# Side-chain replacements in a minibinder against DNA polymerase III subunit chi

The binder covered a patch of loops and helices on DNA polymerase III subunit chi from Spiribacter, where aromatic rings and prolines lay beside a group of acidic side chains.

Target sequence: MPRIDFYILTGEGADARAQFCCTLAAQAWRDGIDSAIITPDEAAAVHLDALLWRFEPTSFIPHGRTPRGEDIPIIINPHAGPGQWLINLADTLPSDWAARERIAEVISADEPSRQAGRQRYRQYQQAGVKPRTHHID

Starting 64-residue minibinder: SLRHNQRYYGWNQLVLARFEGQLASGRPGEARAAEIRSLIPALLQVMEETAERVERLAREEARR

Structure prediction before any mutation:
């Protein structure tokens, strides 16, 4: 069963979630941890892919939208890549979520995001996992 | 780790090839082309540093 971390942001909306996701993904990559970023749709994946190019522009952090075996450590799409650490920007979970090592839930301050997050928190509890919660200023 | 840096170097080679191909094709607008030209020296520096790390880590692993 994965280790589950909820990151409760003070910023609202999809842009706050995407910006913090870049922080997590960059840190995971520096730590040698492959990540799978789950977006609600392809348009969000395209936006986040472009954002990560500019997030730390001279770091050239490896990322893409389509897996190339295990060559790309950060995969961004609606279907989840092969990475050990899921970073969830969608309000759903891939069917194999229980087989992953870690899940990061990124929750913006707006009520729709918080409500969807509470539903996933209950889902994790029903599966026998107690998530950890972090409040991000 | 050795694997982490090997993947990073391979990625940087792909990025460099893409940047050079885009400049040769002329498809990027002038602002994007100027941005790419400004990024290439940084990319080459990262590639050199990464190659040095790969060599060092490979020697360390061979001693185990």
């Amino acid at each position: 069963m994965p280790r589950i971390d909820f990151y409760i942001l003070t910023g609202e909306g999809a842009d706050a979630r995407a910006q913090f996701c870049c922080t997590l993904a960059a840190q995971a990559w520096r730590d040698g941890i492959d990540s799978a970023i789950i977006t609600p749709d392809e348009a969000a994946a395209v936006h986040l892919d472009a954002l990560l190019w500019r997030f730390e522009p001279t770091s050239f952090i490896p990322h893409g939208r389509t897996p190339r075996g295990e060559d790309i450590p950060i995969i961004i799409n609606p279907h989840a890549g092969p990475g050990q650490w899921l970073i969830n920007l969608a309000d759903t979970l891939p069917s194999d979520w229980a087989a992953r090592e870690r899940i990061a839930e990124v929750i913006s301050a707006d009520e729709p995001s918080r409500q969807a997050g509470r539903q996933r928190y209950r889902q994790y509890q029903q599966a026998g996992v107690k998530p950890r919660t972090h409040h991000i200023d | 780790s050795l694997r982490h840096n090997q993947r990073y170097y391979g990625w940087n080679q792909l990025v460099l090839a893409r940047f050079e191909g885009q400049l040769a094709s002329g498809r990027p607008g002038e602002a994007r082309a100027a941005e790419i030209r400004s990024l290439i020296p940084a990319l080459l520096q990262v590639m050199e540093e990464t190659a040095e790390r790969v060599e060092r880590l490979a020697r360390e692993e061979a001693r185990r």

Every structure here, and every verdict on whether binding rose, fell or held, came from computation rather than measurement.

From binder helix 1, His4 and Tyr8 lay against target Trp29, Trp11 and Val15 met target Trp53, and Arg3 and Arg7 paired with the acidic residues. Binder Phe19 joined Ala42, Leu43 and Val46 of helix 2 around target Phe60. Each variant was made from the running best and compared with it, and all replacements were in the binder.

## p.Leu39Phe

With p.Leu39Phe in helix 2, computed binding went down. Leucine had only grazed target Pro57 and Phe60, whereas the new ring rested against Phe60. Binder Arg3 and Arg7 both let go of target Glu70, although Arg7 gained target Asp71. The added aromatic contact apparently did not pay for this rearrangement, and leucine stayed.

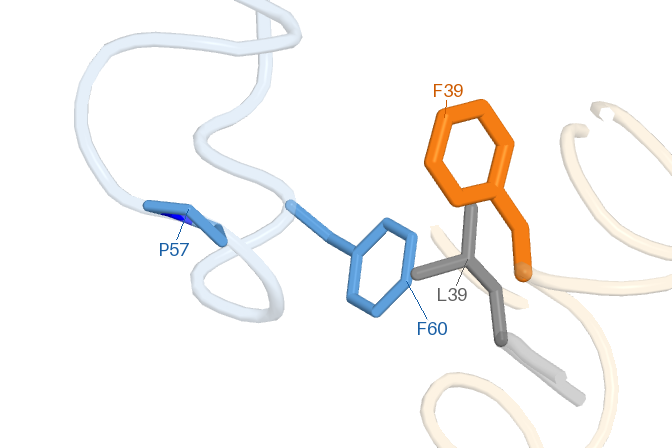
p.Leu39Phe beside target Pro57 and Phe60, with the old side chain gray, the new one orange and target residues blue. These views use one predicted model apiece and draw its polar contacts as dashes; the text counts only contacts that most of the models share.

## p.His4Arg and p.Tyr8Trp

Combining p.His4Arg and p.Tyr8Trp in helix 1 ranked far worse, and neither was kept. Both original residues had touched target Trp29, with tyrosine also meeting target Pro62 and hydrogen-bonding to the Ser59 backbone. The variant could not be placed reliably, so crowding by the larger side chains was only a possible explanation.

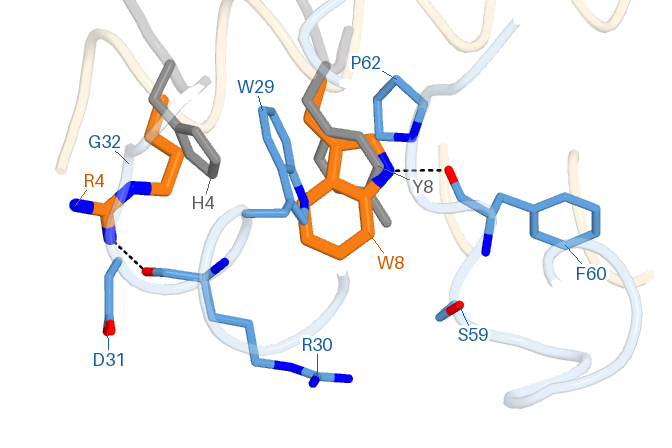
p.His4Arg and p.Tyr8Trp near target Trp29, Ser59 and Pro62.

## p.Trp11Tyr

Predicted binding was essentially unchanged by p.Trp11Tyr. Tryptophan had contacted target Trp53 and Pro62 and hydrogen-bonded to the Phe60 backbone. Tyrosine kept Pro62 and bonded to the target His63 backbone instead. Binder Asn12 took over the Phe60 bond and binder Phe19 reached Trp53, which may have compensated. The running best retained tryptophan.

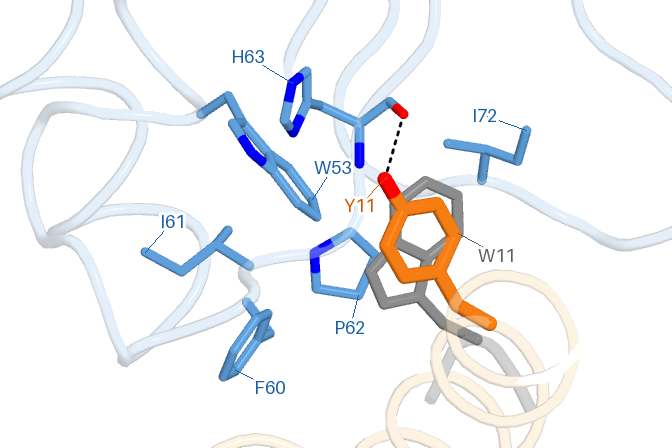
p.Trp11Tyr among target Trp53, Phe60, Pro62 and His63.

## p.Ala42Tyr and p.Leu43Trp

The helix 2 pair p.Ala42Tyr and p.Leu43Trp was computed to be strongly unfavorable and was dropped. Alanine had fitted against target Thr58 and Phe60, and leucine against Phe60. No dependable complex emerged, perhaps because that space could not hold two large rings.

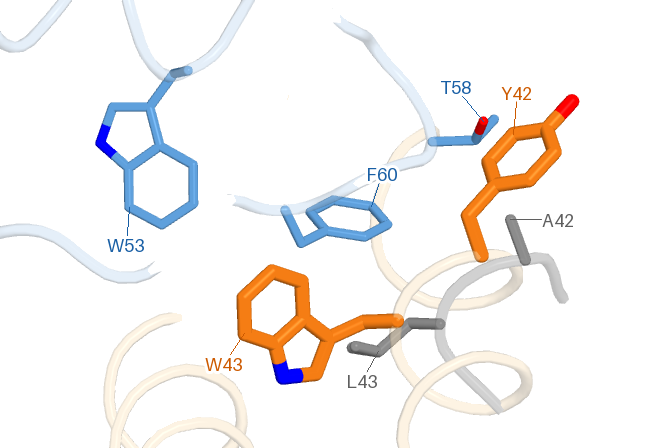
p.Ala42Tyr and p.Leu43Trp with target Trp53, Thr58 and Phe60.

## p.Tyr8Phe and p.Leu43Ile

The variant carrying p.Tyr8Phe and p.Leu43Ile ranked worse and was set aside. Phenylalanine kept target Trp29 and Pro62 and added Phe60, but without a hydroxyl it lost the bond to the Ser59 backbone. Isoleucine still touched target Phe60. Either the missing bond or the altered branching could have been responsible.

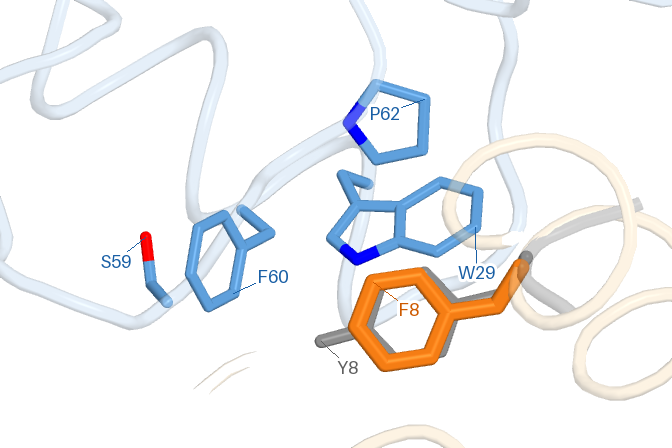
p.Tyr8Phe facing target Trp29, Ser59, Phe60 and Pro62.

## p.Arg7Tyr and p.Tyr8Leu

Computed binding went down sharply with p.Arg7Tyr and p.Tyr8Leu, so the starting design remained the running best. Arginine had formed a salt bridge with target Asp34, bonded to the Glu70 backbone and touched Pro73. The variant's placement was uncertain, but losing that charge along with the ring and hydroxyl of binder Tyr8 plausibly removed neighboring anchors.

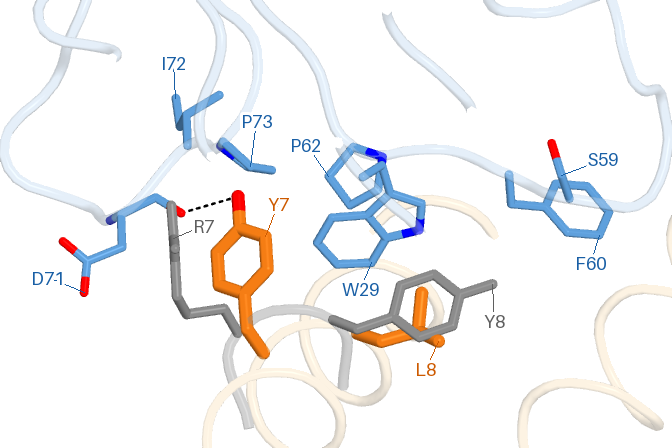
p.Arg7Tyr and p.Tyr8Leu near target Trp29, Pro62, Asp71 and Pro73.

## p.Leu14Arg and p.Pro41Val

Predicted binding was improved by p.Leu14Arg with p.Pro41Val, and both were carried forward. Leucine had only brushed target Arg68, while arginine lay along target Glu70 and formed a salt bridge. Binder Arg3 and Arg7 shifted from Glu70 to target Asp71. Position 41 made no lasting target contact either way, though removing proline may have steadied helix 2. The two contributions could not be separated.

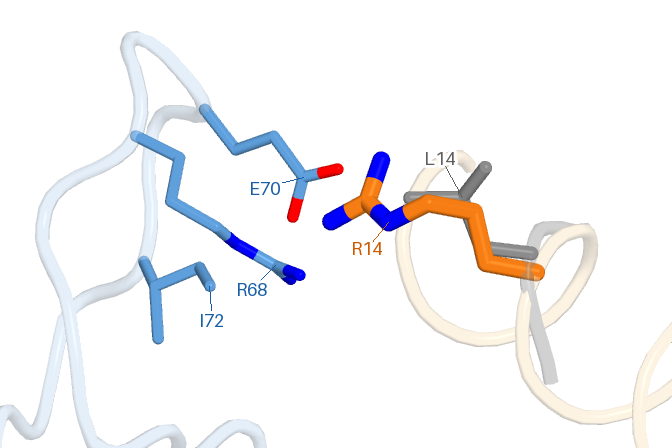
p.Leu14Arg beside target Arg68, Glu70 and Ile72.

## p.Phe19Val and p.Leu43Asp

Together, p.Phe19Val and p.Leu43Asp ranked far worse and were discarded. The original side chains had met target Phe60 from different helices. There was no trustworthy bound model, but shrinking one and charging the other probably spoiled a nonpolar pocket, since burying a carboxylate is costly.

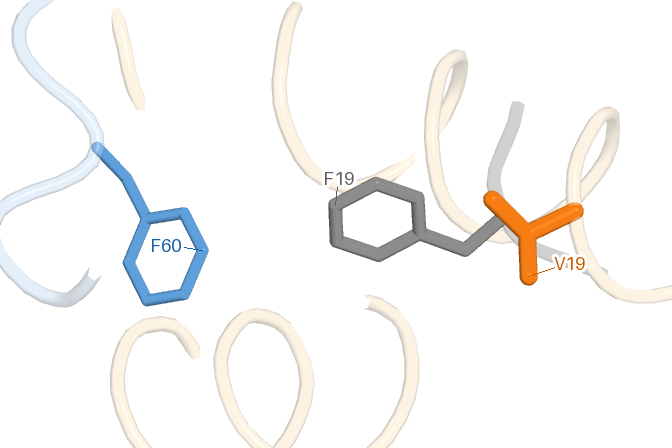
p.Phe19Val near target Phe60, with the variant laid onto the earlier design's pose.

## p.His4Leu and p.Tyr8Met

With p.His4Leu and p.Tyr8Met, predicted binding was greatly reduced, and neither was retained. Leucine only skimmed target Trp29, where histidine had rested. Methionine kept Trp29 but lost target Pro62 and the Ser59 hydrogen bond. Binder Arg3 and Arg7 also lost contacts, suggesting that the rings had helped seat this end of helix 1.

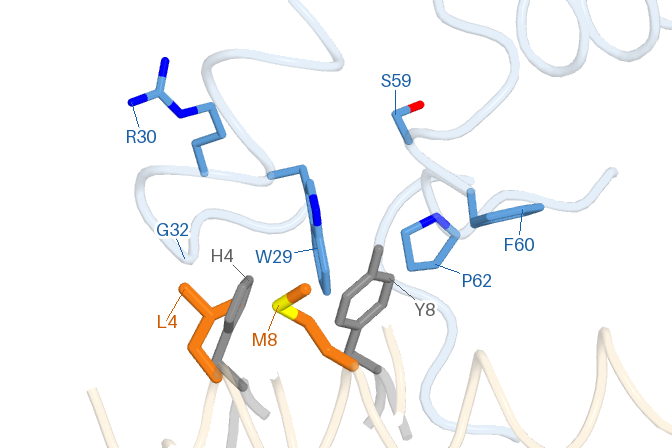
p.His4Leu and p.Tyr8Met around target Trp29, Ser59 and Pro62.

## p.His4Arg and p.Tyr8Trp with binder Arg14 and Val41

Repeated on the updated running best, p.His4Arg and p.Tyr8Trp again ranked far worse and were dropped. Both new residues touched target Trp29, arginine bonded to its backbone, and tryptophan bonded to the target Phe60 backbone in place of Ser59. However, binder Arg14 lost its packing with target Glu70, as did binder Leu39 with Phe60. Accommodating the bulk may have disturbed the wider fit.

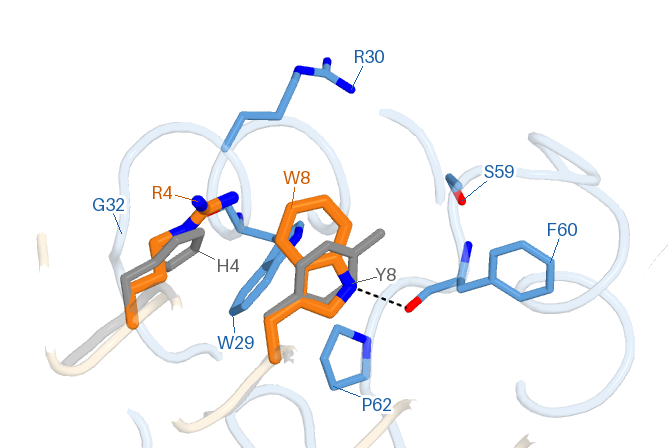
p.His4Arg and p.Tyr8Trp with target Trp29, Ser59, Phe60 and Pro62.

## p.His4Ser and p.Leu39Thr

The replacements p.His4Ser and p.Leu39Thr were computed to be highly unfavorable and went no further. Serine lost histidine's contact with target Trp29. Threonine still met target Phe60, but binder Phe19 moved from that ring to target Trp53, and binder Ala42 left target Thr58. Small polar side chains probably covered these aromatic surfaces poorly.

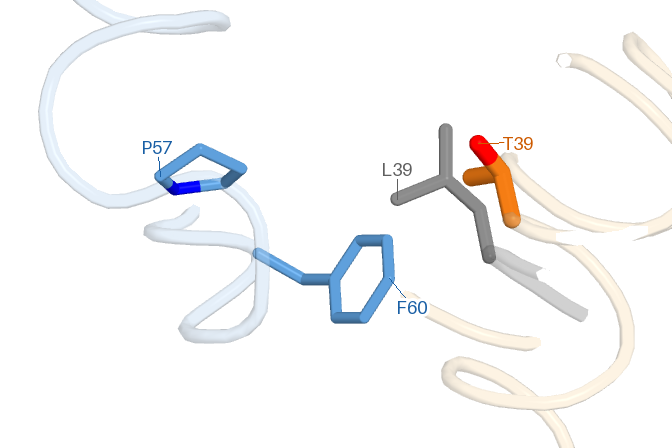
p.Leu39Thr next to target Pro57 and Phe60.

## p.Tyr8Gln and p.Arg14Lys

Computed binding went down with p.Tyr8Gln and p.Arg14Lys, leaving the running best in place. Glutamine touched target Trp29 and hydrogen-bonded to it and to the Phe60 backbone, but gave up Pro62 and Ser59. Lysine scarcely reached target Glu70, losing arginine's salt bridge. Binder Leu39 and Ala42 also left target Phe60, and new contacts from binder Trp11 apparently did not make up the difference.

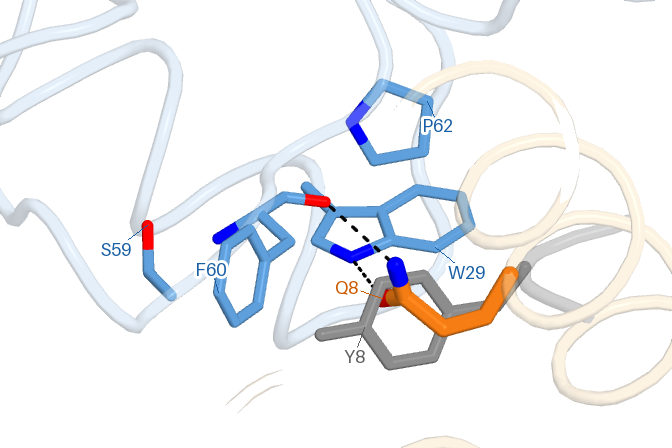
p.Tyr8Gln among target Trp29, Ser59, Phe60 and Pro62.

## p.Tyr8Ile and p.Leu39Lys

Pairing p.Tyr8Ile with p.Leu39Lys greatly reduced predicted binding, and both were rejected. No reliable arrangement was found. Chemically, isoleucine could not supply tyrosine's hydrogen bond to target Ser59, and lysine brought a charge where leucine had met target Phe60, so either might have hurt.

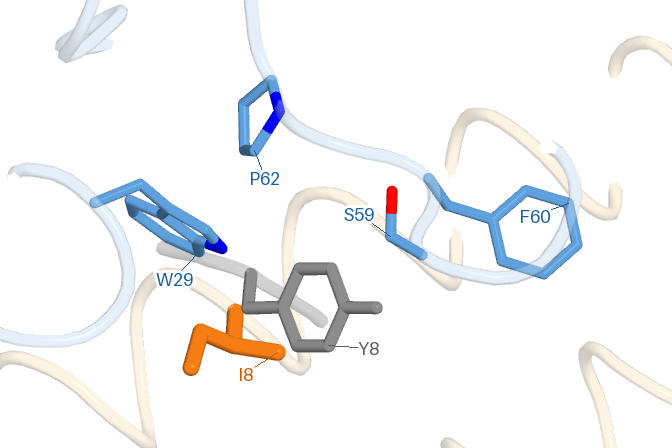
p.Tyr8Ile near target Trp29, Ser59 and Pro62.

## p.Asn12Gln and p.Gly21Ser

The helix 1 variant with p.Asn12Gln and p.Gly21Ser ranked worse and was not adopted. Asparagine had lightly touched target Phe60, while glutamine, glycine and serine made no persistent target contact. The hydrogen bond to the Phe60 backbone passed from binder Trp11 to Tyr8, and binder Arg7 lost its bond to the target Asp71 backbone, suggesting an indirect effect.

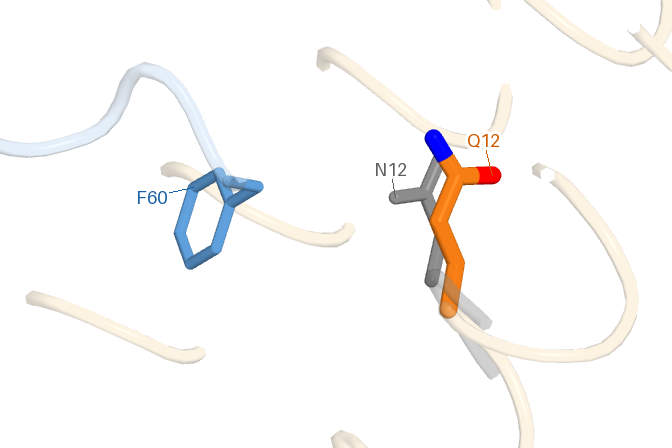
p.Asn12Gln beside target Phe60.

## p.Gly21Ala

On its own, p.Gly21Ala ranked about the same, and glycine stayed. Neither residue engaged the target, although binder Trp11 lost contact with target His63. Alanine generally suits helices better than glycine, but that brought no evident benefit here.

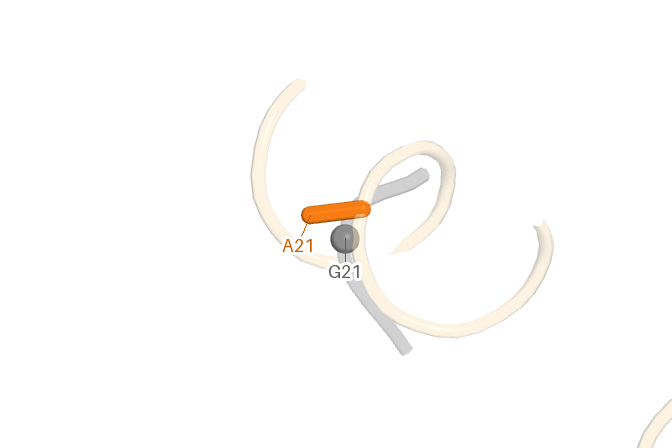
p.Gly21Ala, with no target residue close enough to be drawn.

## p.Gly10Ala and p.Val46Leu

Computed binding went up with p.Gly10Ala and p.Val46Leu, which both entered the running best. Position 10 had no stable target contact before or after. Valine had rested on target Phe60, whereas leucine only grazed Thr58, Ser59 and Phe60, and binder Arg14 lost its salt bridge to target Glu70. The contacts did not explain the gain, though alanine may have stabilized helix 1.

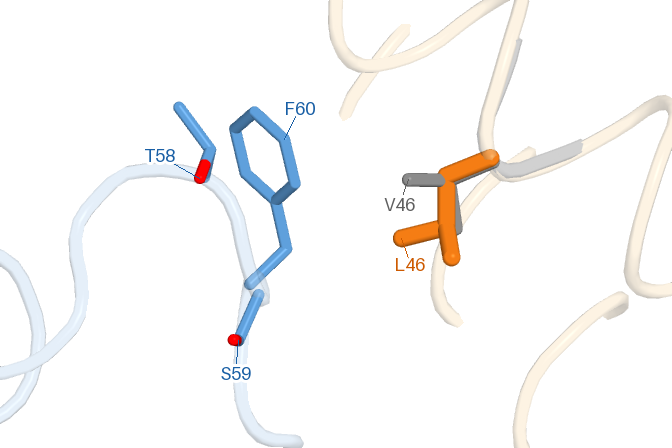
p.Val46Leu alongside target Thr58, Ser59 and Phe60.

## p.Leu39Phe and p.Leu43Ile

The combination of p.Leu39Phe and p.Leu43Ile was computed to be unfavorable, so both leucines stayed. Both positions still met target Phe60, now joined by binder Val15, but binder Ala42 lost target Thr58. Each replacement had already appeared in a variant that ranked worse, suggesting that shape mattered here beyond hydrophobicity.

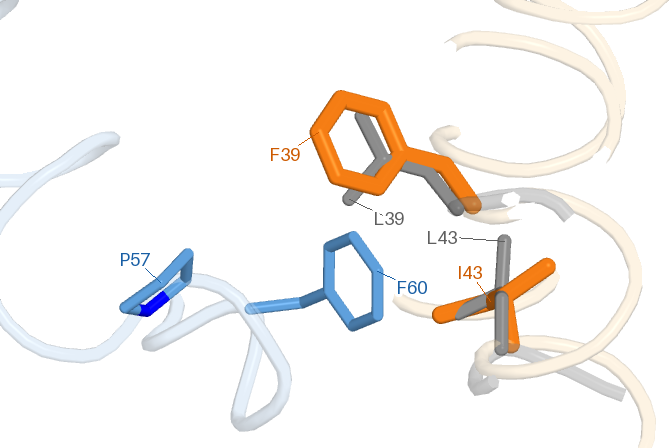
p.Leu39Phe and p.Leu43Ile with target Pro57 and Phe60.

## p.Arg7His and p.Leu43Phe

Predicted binding was much reduced by p.Arg7His with p.Leu43Phe, and the pair was dropped. Arginine had formed salt bridges with target Asp34 and Asp71, which a shorter, mostly neutral histidine would struggle to match. Phenylalanine may also have crowded target Phe60, but the complex was too uncertain to tell.

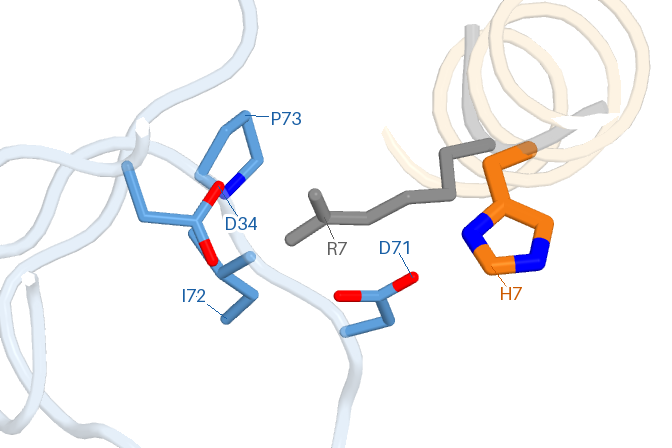
p.Arg7His near target Asp34, Asp71 and Pro73.

## p.Asn12Gln

Made alone, p.Asn12Gln ranked better and was kept. Asparagine's faint contact with target Phe60 disappeared and glutamine formed no steady one, so the contacts offered no explanation. The earlier variant containing this replacement had also carried p.Gly21Ser and lacked binder Ala10 and Leu46, and either difference could have accounted for the opposite result.

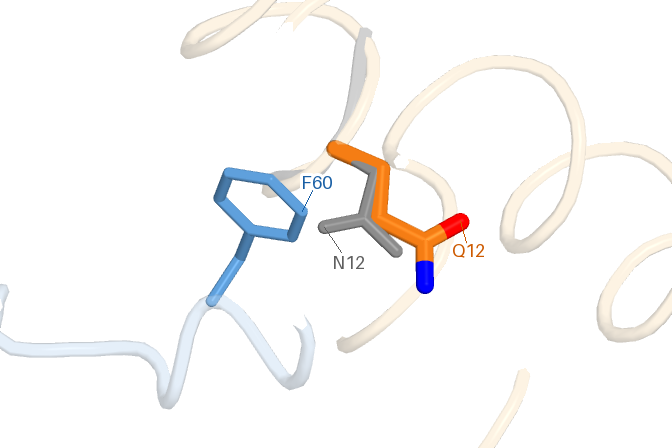
p.Asn12Gln with target Phe60.

## The overall best design

The overall best carried p.Gly10Ala, p.Asn12Gln, p.Leu14Arg, p.Pro41Val and p.Val46Leu. It ranked far better than the start, and its confidently predicted interface again included the salt bridge from binder Arg14 to target Glu70.

Final sequence: SLRHNQRYYAWQQRVLARFEGQLASGRPGEARAAEIRSLIVALLQLMEETAERVERLAREEARR

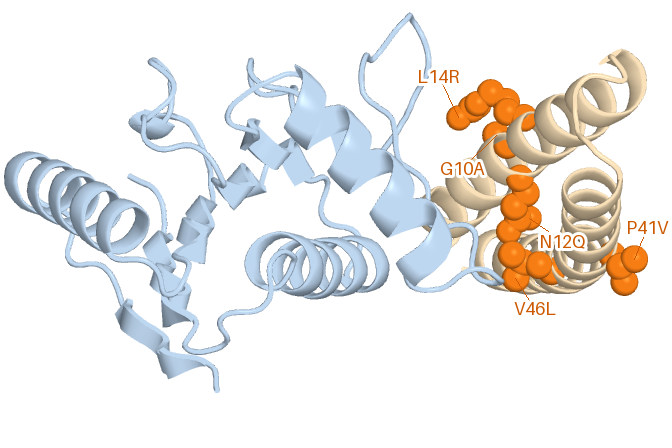
The final complex, with the target pale blue, the binder pale orange and side chains that differ from the start as orange spheres.

## What the predictions favored

On binder helix 1, the predictions favored rings that combined packing with hydrogen bonding. Binder Tyr8 spanned target Trp29 and Pro62 while bonding to the Ser59 backbone, and binder His4 also covered Trp29. Every variant altering either ranked lower, though always with a second replacement present. Binder position 11 accepted tryptophan or tyrosine. Facing target Asp34, Glu70 and Asp71, arginine was preferred at binder positions 7 and 14.

Around target Thr58, Ser59 and Phe60, the favored lining was nonpolar and closely fitted: binder Phe19, Leu39, Ala42, Leu43 and Leu46. Away from steady contact, binder Ala10, Gln12 and Val41 accompanied predicted gains, possibly by supporting the helices. The changes to avoid, judging mostly from paired replacements, were stripping the rings from binder positions 4 and 8 or enlarging those side chains, removing the charge at position 7, and putting polar, charged or larger aromatic side chains around target Phe60.